Client: The target is a 2'-5' RNA ligase family protein from Streptococcus gallinaceus: MYAVILCFDQQVEAAVRAIWRELADKQISDYAAQVRERKPHITLASFDGLENVSDLVLDLEQFCKEISRFAVTFSSVGSFLRSGTVYLSPVLSSELYQCHARVYERLTVSADSLYSPGKWIPHMTLANYLAEDELPAAFALCQNQAQLEGRAVEIQLIKIQKDKQVQVVYQANFQE

The starting design is a 63-residue minibinder: RRSRRRRRRRQMEVLREFRRKMRSSSSSSSSSDIEDELIEFLLELQFDPFDVMLILEVLEEQQ

Modelled complex:
Amino acid sequence: MYAVILCFDQQVEAAVRAIWRELADKQISDYAAQVRERKPHITLASFDGLENVSDLVLDLEQFCKEISRFAVTFSSVGSFLRSGTVYLSPVLSSELYQCHARVYERLTVSADSLYSPGKWIPHMTLANYLAEDELPAAFALCQNQAQLEGRAVEIQLIKIQKDKQVQVVYQANFQE
Amino acid sequence: RRSRRRRRRRQMEVLREFRRKMRSSSSSSSSSDIEDELIEFLLELQFDPFDVMLILEVLEEQQ
């Protein structure tokens, strides 16, 4: 399984990792420990079949030459109740919207994907597998954080492998 | 740890929900079709792609 992920500056990354540590310390969620060296991110697209990885890499390389780093704000906490997910919700700015739309246009996946522009719900995951009665503690912890601001700076193409491993197939910073 | 036991329990609950959905379906399925349907089911619930792979591993253990 492959994913294209959006990554952030050190300020956002450090803040999210601090939240992950507190959730683990309070035994609310082990989200960060489920994957070796898990990276804070927003998933732009996910897909199982990719016949031409090299073509996608070239397309993403060209995209990264065309996009500048942009401001991002996380100011609310949301949940996907059926997966027991708690997440930081970004403001869907024009820049974030366009970043996703332009990446999605370069993909050969079905237009009916949950990552299509009309269906995509952007989020930064903090916890997963929570039962309904576990959500209040997770929300209380996550809502204690100040408004989180920073910049989107990087794209990665990752391959998700067995044994809790992620292979970074391609990564590049956006323009200044 | 308590979080790890909760995670495993939730994974099993998700698989039970999926199996109930498949039993109510009128279509017959092969084992590869079942995996594809599970992937779609999990992605619709907004599971992370890695979490999808972890749940598929749990399914394989039960076979």

Where does it sit?

Consultant: Its first helix lies along target residues Q27 to D30, Y129 and E134. The loop after its second helix meets target F80, S83 and Y129, and its third helix reaches M1, I160, K162 and K164. All structures and outcomes here are computed, with no experimental confirmation.

Client: Does V52L undermine what the starting design does well?

Consultant: No, it is predicted to keep pace. V52, in the third helix, touches target M1. The leucine variant cannot be placed reliably, so its contacts are unknown. The starting design remains the incumbent.

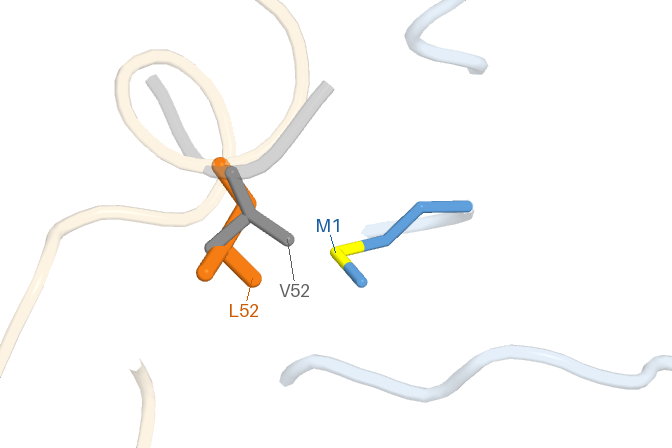
V52L near target M1, with the old side chain gray, the new one orange and target residues blue. These views use one predicted model apiece and draw its polar contacts as dashes; the description keeps to bonds found in a majority of the models.

Client: With L43V+D51E, would binding get stronger?

Consultant: No, predicted binding stays about the same. L43, in the second helix, grazes target L114, while D51, in the third, hydrogen-bonds to N128 and touches Y129. This variant's placement is also uncertain, and neither mutation is kept.

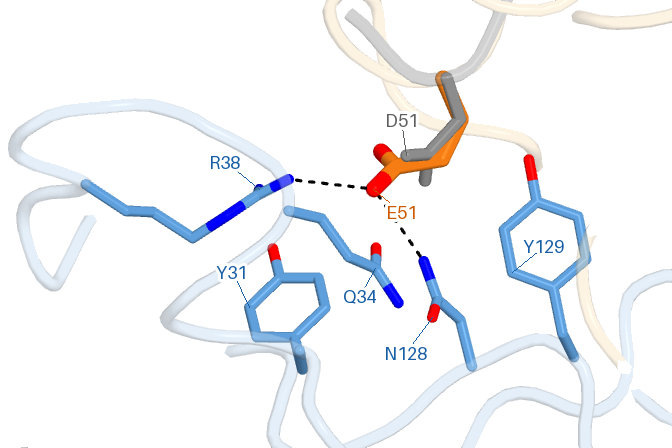
D51E with target R38, N128 and Y129.

Client: Should I expect R10H to boost binding?

Consultant: No, expect no change. In the first helix, R10 hydrogen-bonds to the backbone of target R82. Histidine loses that bond but keeps Y129 and adds S83, which may compensate. Arginine stays.

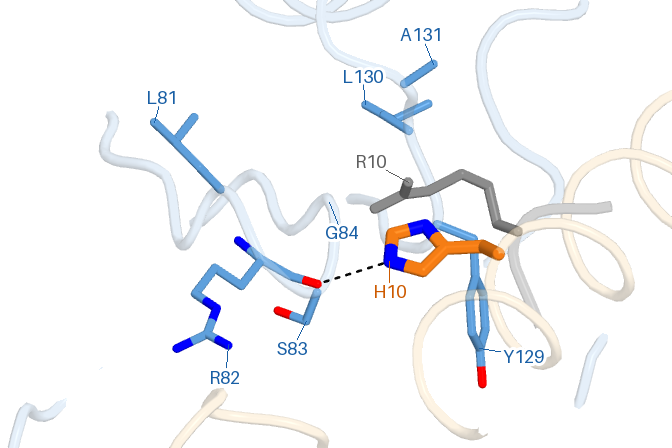
R10H with target R82, S83 and Y129.

Client: Is R4G+E57K an improvement over the incumbent?

Consultant: No, it is modelled as on par and is set aside. Position 4 only brushes target D30 either way. Position 57, in the third helix, touches target K162 despite the charge reversal, and binder E35 gains a salt bridge to that lysine.

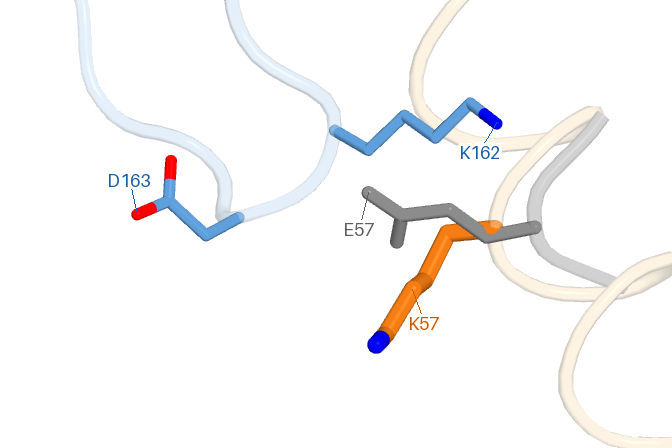
E57K with target K162 and D163.

Client: Does E57D undermine the incumbent?

Consultant: No, it is predicted to hold level, so E57 stays. The shorter acid still reaches target K162, suggesting that this contact tolerates different side chains.

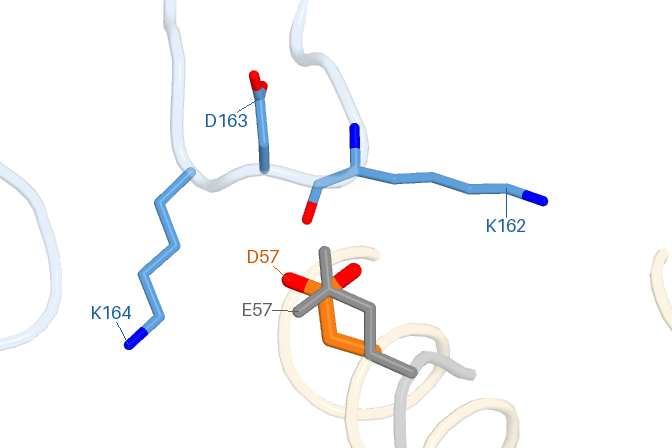
E57D with target K162, D163 and K164.

Client: If the binder carried R6H, would it bind more strongly?

Consultant: No, computed binding is much the same. The first helix trades a salt bridge to target E134 for a hydrogen bond, so a polar partner may suffice there. R6 remains.

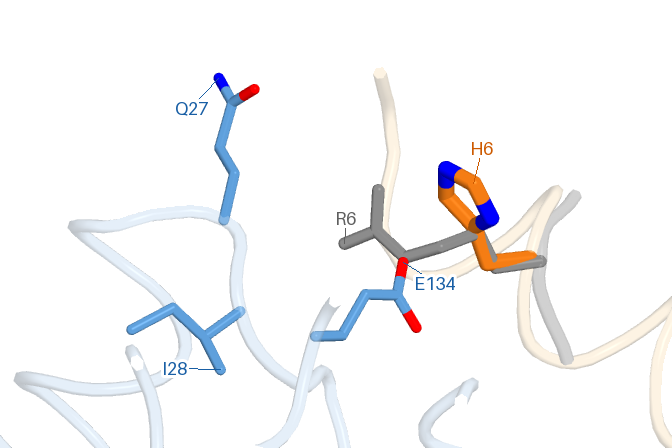
R6H with target Q27, I28 and E134.

Client: Should I expect a boost from S3F?

Consultant: Yes, a boost is predicted, making this the incumbent. S3, near the start of the first helix, touches target S29 and D30 and hydrogen-bonds to the Q27 backbone. Phenylalanine gives up that bond but lies across the whole stretch from Q27 to D30, and the broader coverage probably helps. Binder Q11 and D51 also gain hydrogen bonds to target Y129.

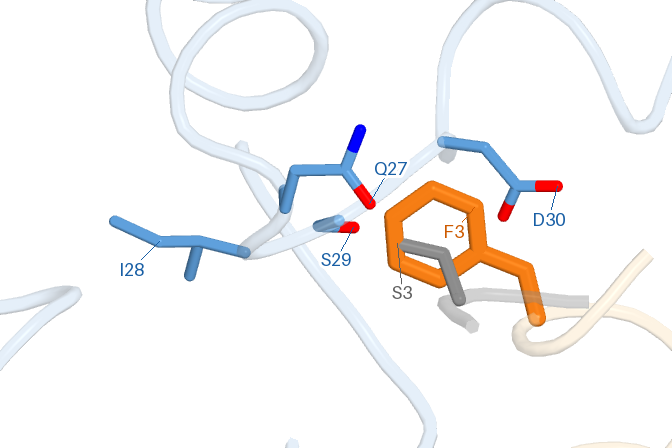
S3F with target Q27, I28, S29 and D30.

Client: Is the F50E variant an improvement?

Consultant: Yes, a predicted improvement, and it carries forward. F50, early in the third helix, rests against target V35, I158, I160 and V166. Glutamate retains V35 and I160 and forms a salt bridge with R38. It may suit the spot because its carbon stem can meet hydrophobic residues while its tip reaches a positive charge. Binder R10 also gains bonds to the target backbone, though D51 loses N128 and Y129.

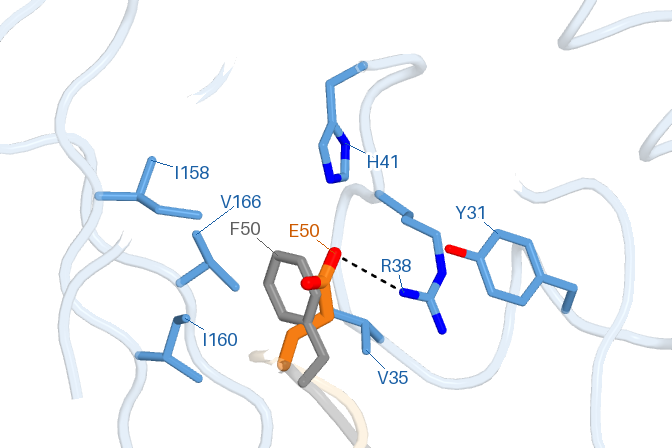
F50E with target V35, R38, I158, I160 and V166.

Client: Does R10A+D51P undermine the incumbent's strengths?

Consultant: Yes, predicted binding falls sharply, and the pair is dropped. R10 bonds to the backbone of target L81, R82 and L130, and D51 now pairs with R38. Alanine and proline cannot make those side-chain bonds, and proline may distort the helix. With no reliable placement and both mutations together, the blame cannot be divided.

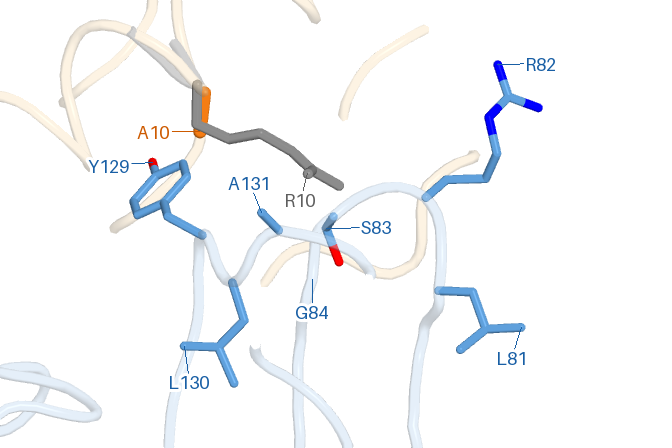
R10A with target L81, R82, Y129 and L130.

Client: Would F47S make binding stronger?

Consultant: No, it is predicted to weaken instead. F47, in the binder's loop, nestles against target S83 and Y129. Serine hardly reaches them, and binder Q11 loses its bond to Y129. The site seems to need more bulk, so F47 stays.

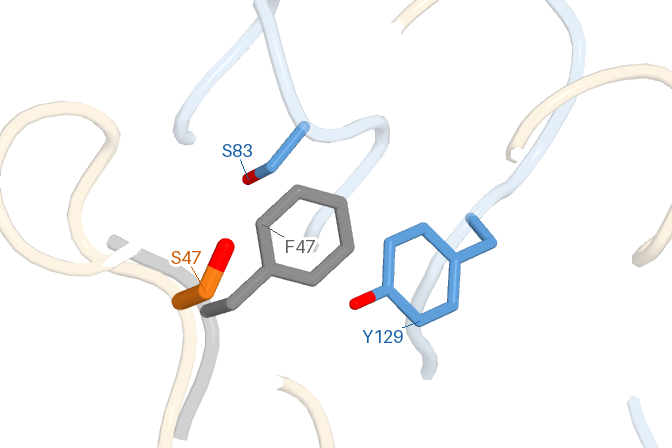
F47S with target S83 and Y129.

Client: Should I expect F3L to boost binding?

Consultant: No, expect no change. Leucine loses target I28 but still covers Q27, S29 and D30, so hydrophobic bulk may matter more than aromaticity. The incumbent keeps F3.

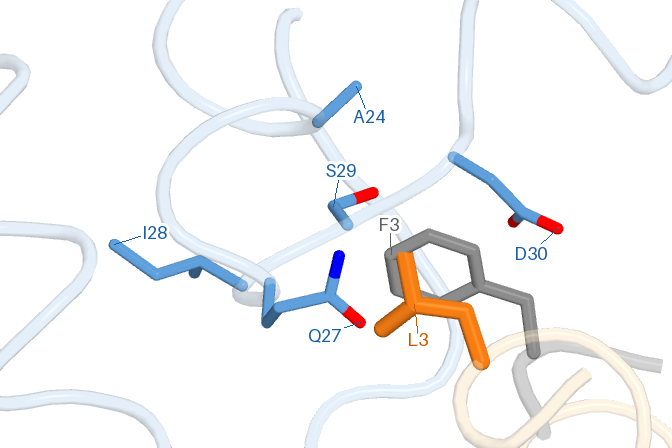
F3L with target Q27, I28, S29 and D30.

Client: Does L43P+M53S improve on the incumbent?

Consultant: No, the prediction is a step backward, and both are discarded. M53, in the third helix, lies against target M1, I160 and K162, while serine only skims that area. Position 43 makes little contact either way, but proline could disrupt the second helix. Either mutation might be responsible.

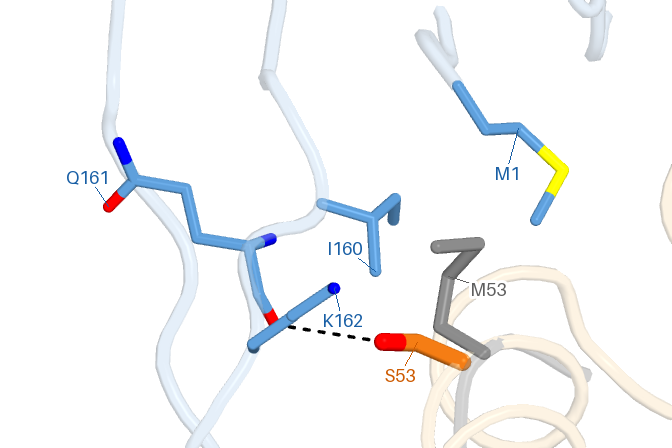
M53S with target M1, I160, Q161 and K162.

Client: Does V14T+L54I undermine the incumbent?

Consultant: No, it keeps pace in the predictions, without being adopted. In the first helix, threonine loses valine's faint contact with target R82. In the third, isoleucine touches target K164 as leucine does, leaving the chemistry similar.

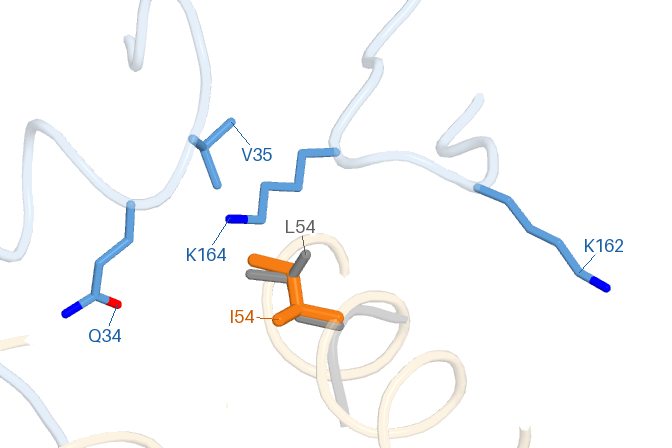
L54I with target Q34, V35, K162 and K164.

Client: With L43E+L54E, would binding get stronger?

Consultant: Yes, it is predicted to strengthen, and this becomes the incumbent. E54 keeps the contact with target K164 and adds a salt bridge, while E43 merely grazes L114. Binder D51 regains its bond to N128, though R10 loses those to L81 and R82. The new charge pair is a plausible cause, but neither mutation is tried alone.

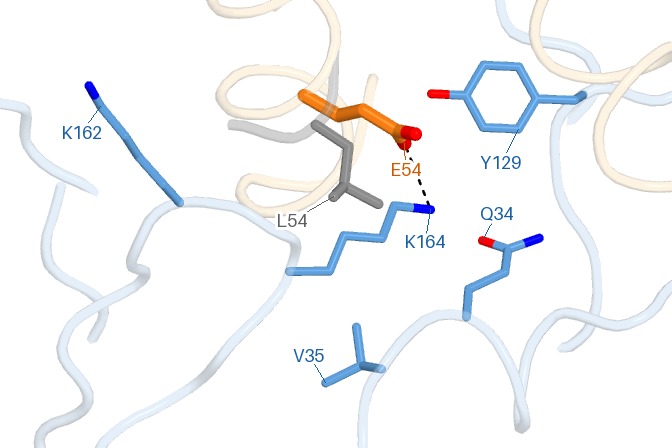
L54E with target Y129, K162 and K164.

Client: Should I expect a boost from F47Y?

Consultant: Yes, a boost is predicted, and tyrosine is kept. The ring still meets target S83 and Y129. Its hydroxyl shows no bond of its own, so the local contacts don't explain the gain. Elsewhere, binder E54 gains a hydrogen bond to Y129 and E60 a salt bridge to K162, which may contribute.

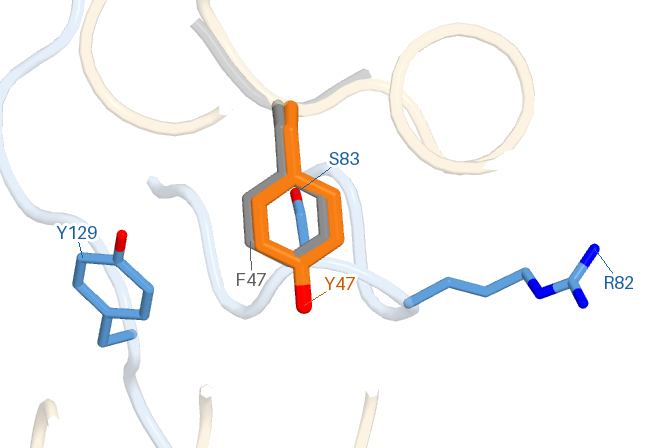
F47Y with target R82, S83 and Y129.

Client: Is E40K+Q46G an improvement?

Consultant: No, it is computed to be on par and is not kept. In the second helix, K40 just reaches target D112, where E40 has no stable contact. In the loop, glycine loosens Q46's contact with target F80 and loses its backbone bond to S83. Binder R10 regains its bond to R82, perhaps offsetting that.

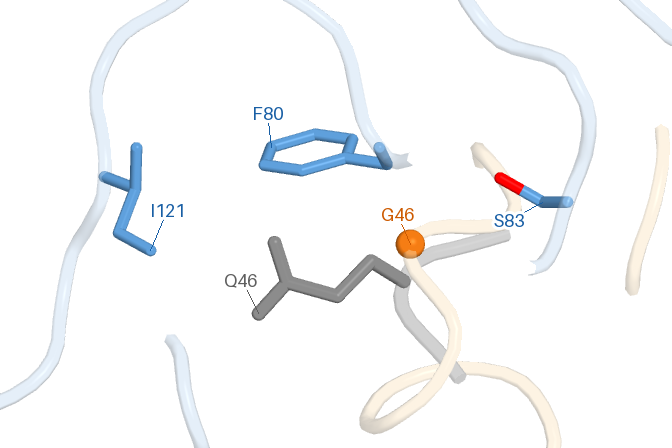
Q46G with target F80, S83 and I121.

Client: Does E60Q undermine the incumbent?

Consultant: No, it is predicted to keep pace. Glutamine, late in the third helix, loses the salt bridge to target K162, suggesting that this pair contributes little. E60 stays.

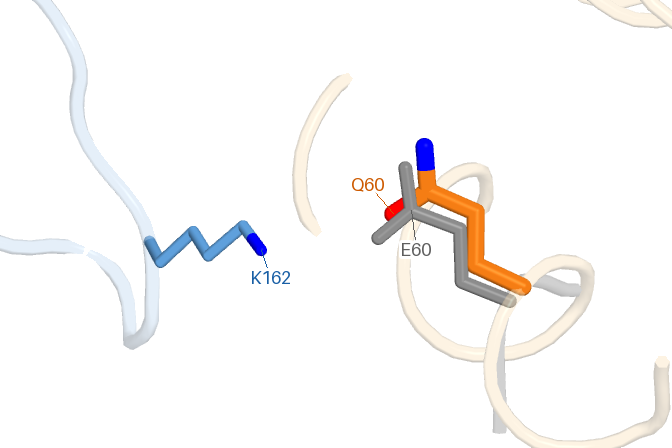
E60Q with target K162.

Client: Which design comes out best?

Consultant: The one carrying S3F+L43E+F47Y+F50E+L54E, with a confidently modelled interface and far better predicted binding than the start: RRFRRRRRRRQMEVLREFRRKMRSSSSSSSSSDIEDELIEFLEELQYDPEDVMEILEVLEEQQ

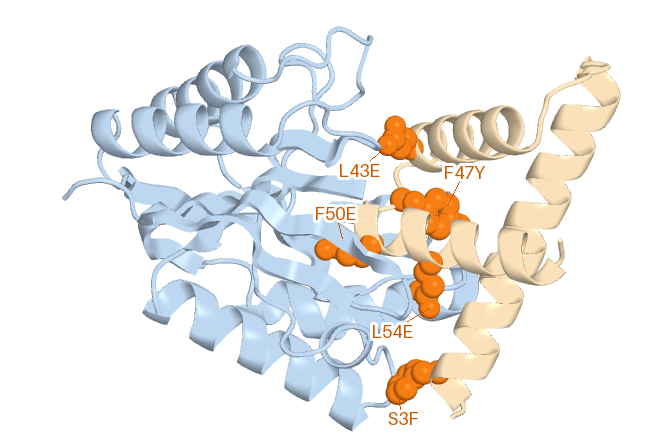
The final complex, with the target pale blue, the binder pale orange and the mutated side chains as orange spheres.

Client: What does this target want from a binder?

Consultant: The predictions favor a bulky hydrophobic residue at binder position 3, covering target Q27 to D30, and an aromatic at 47, preferably tyrosine, against S83 and Y129. They favor glutamate at 50, beside target I160, although its salt bridge to R38 is absent from the final model. Glutamate at 54, beside K164 and Y129, is also favored, with the caveat that it arrives together with E43.

Target Y129 is the hub, also contacted by binder R7, R10, Q11 and D51, while binder positions 6, 57 and 60 tolerate the polar swaps tried. The predictions argue against serine at 47 and against the pairs R10A+D51P and L43P+M53S, each of which removes a long interface side chain and puts proline into a helix.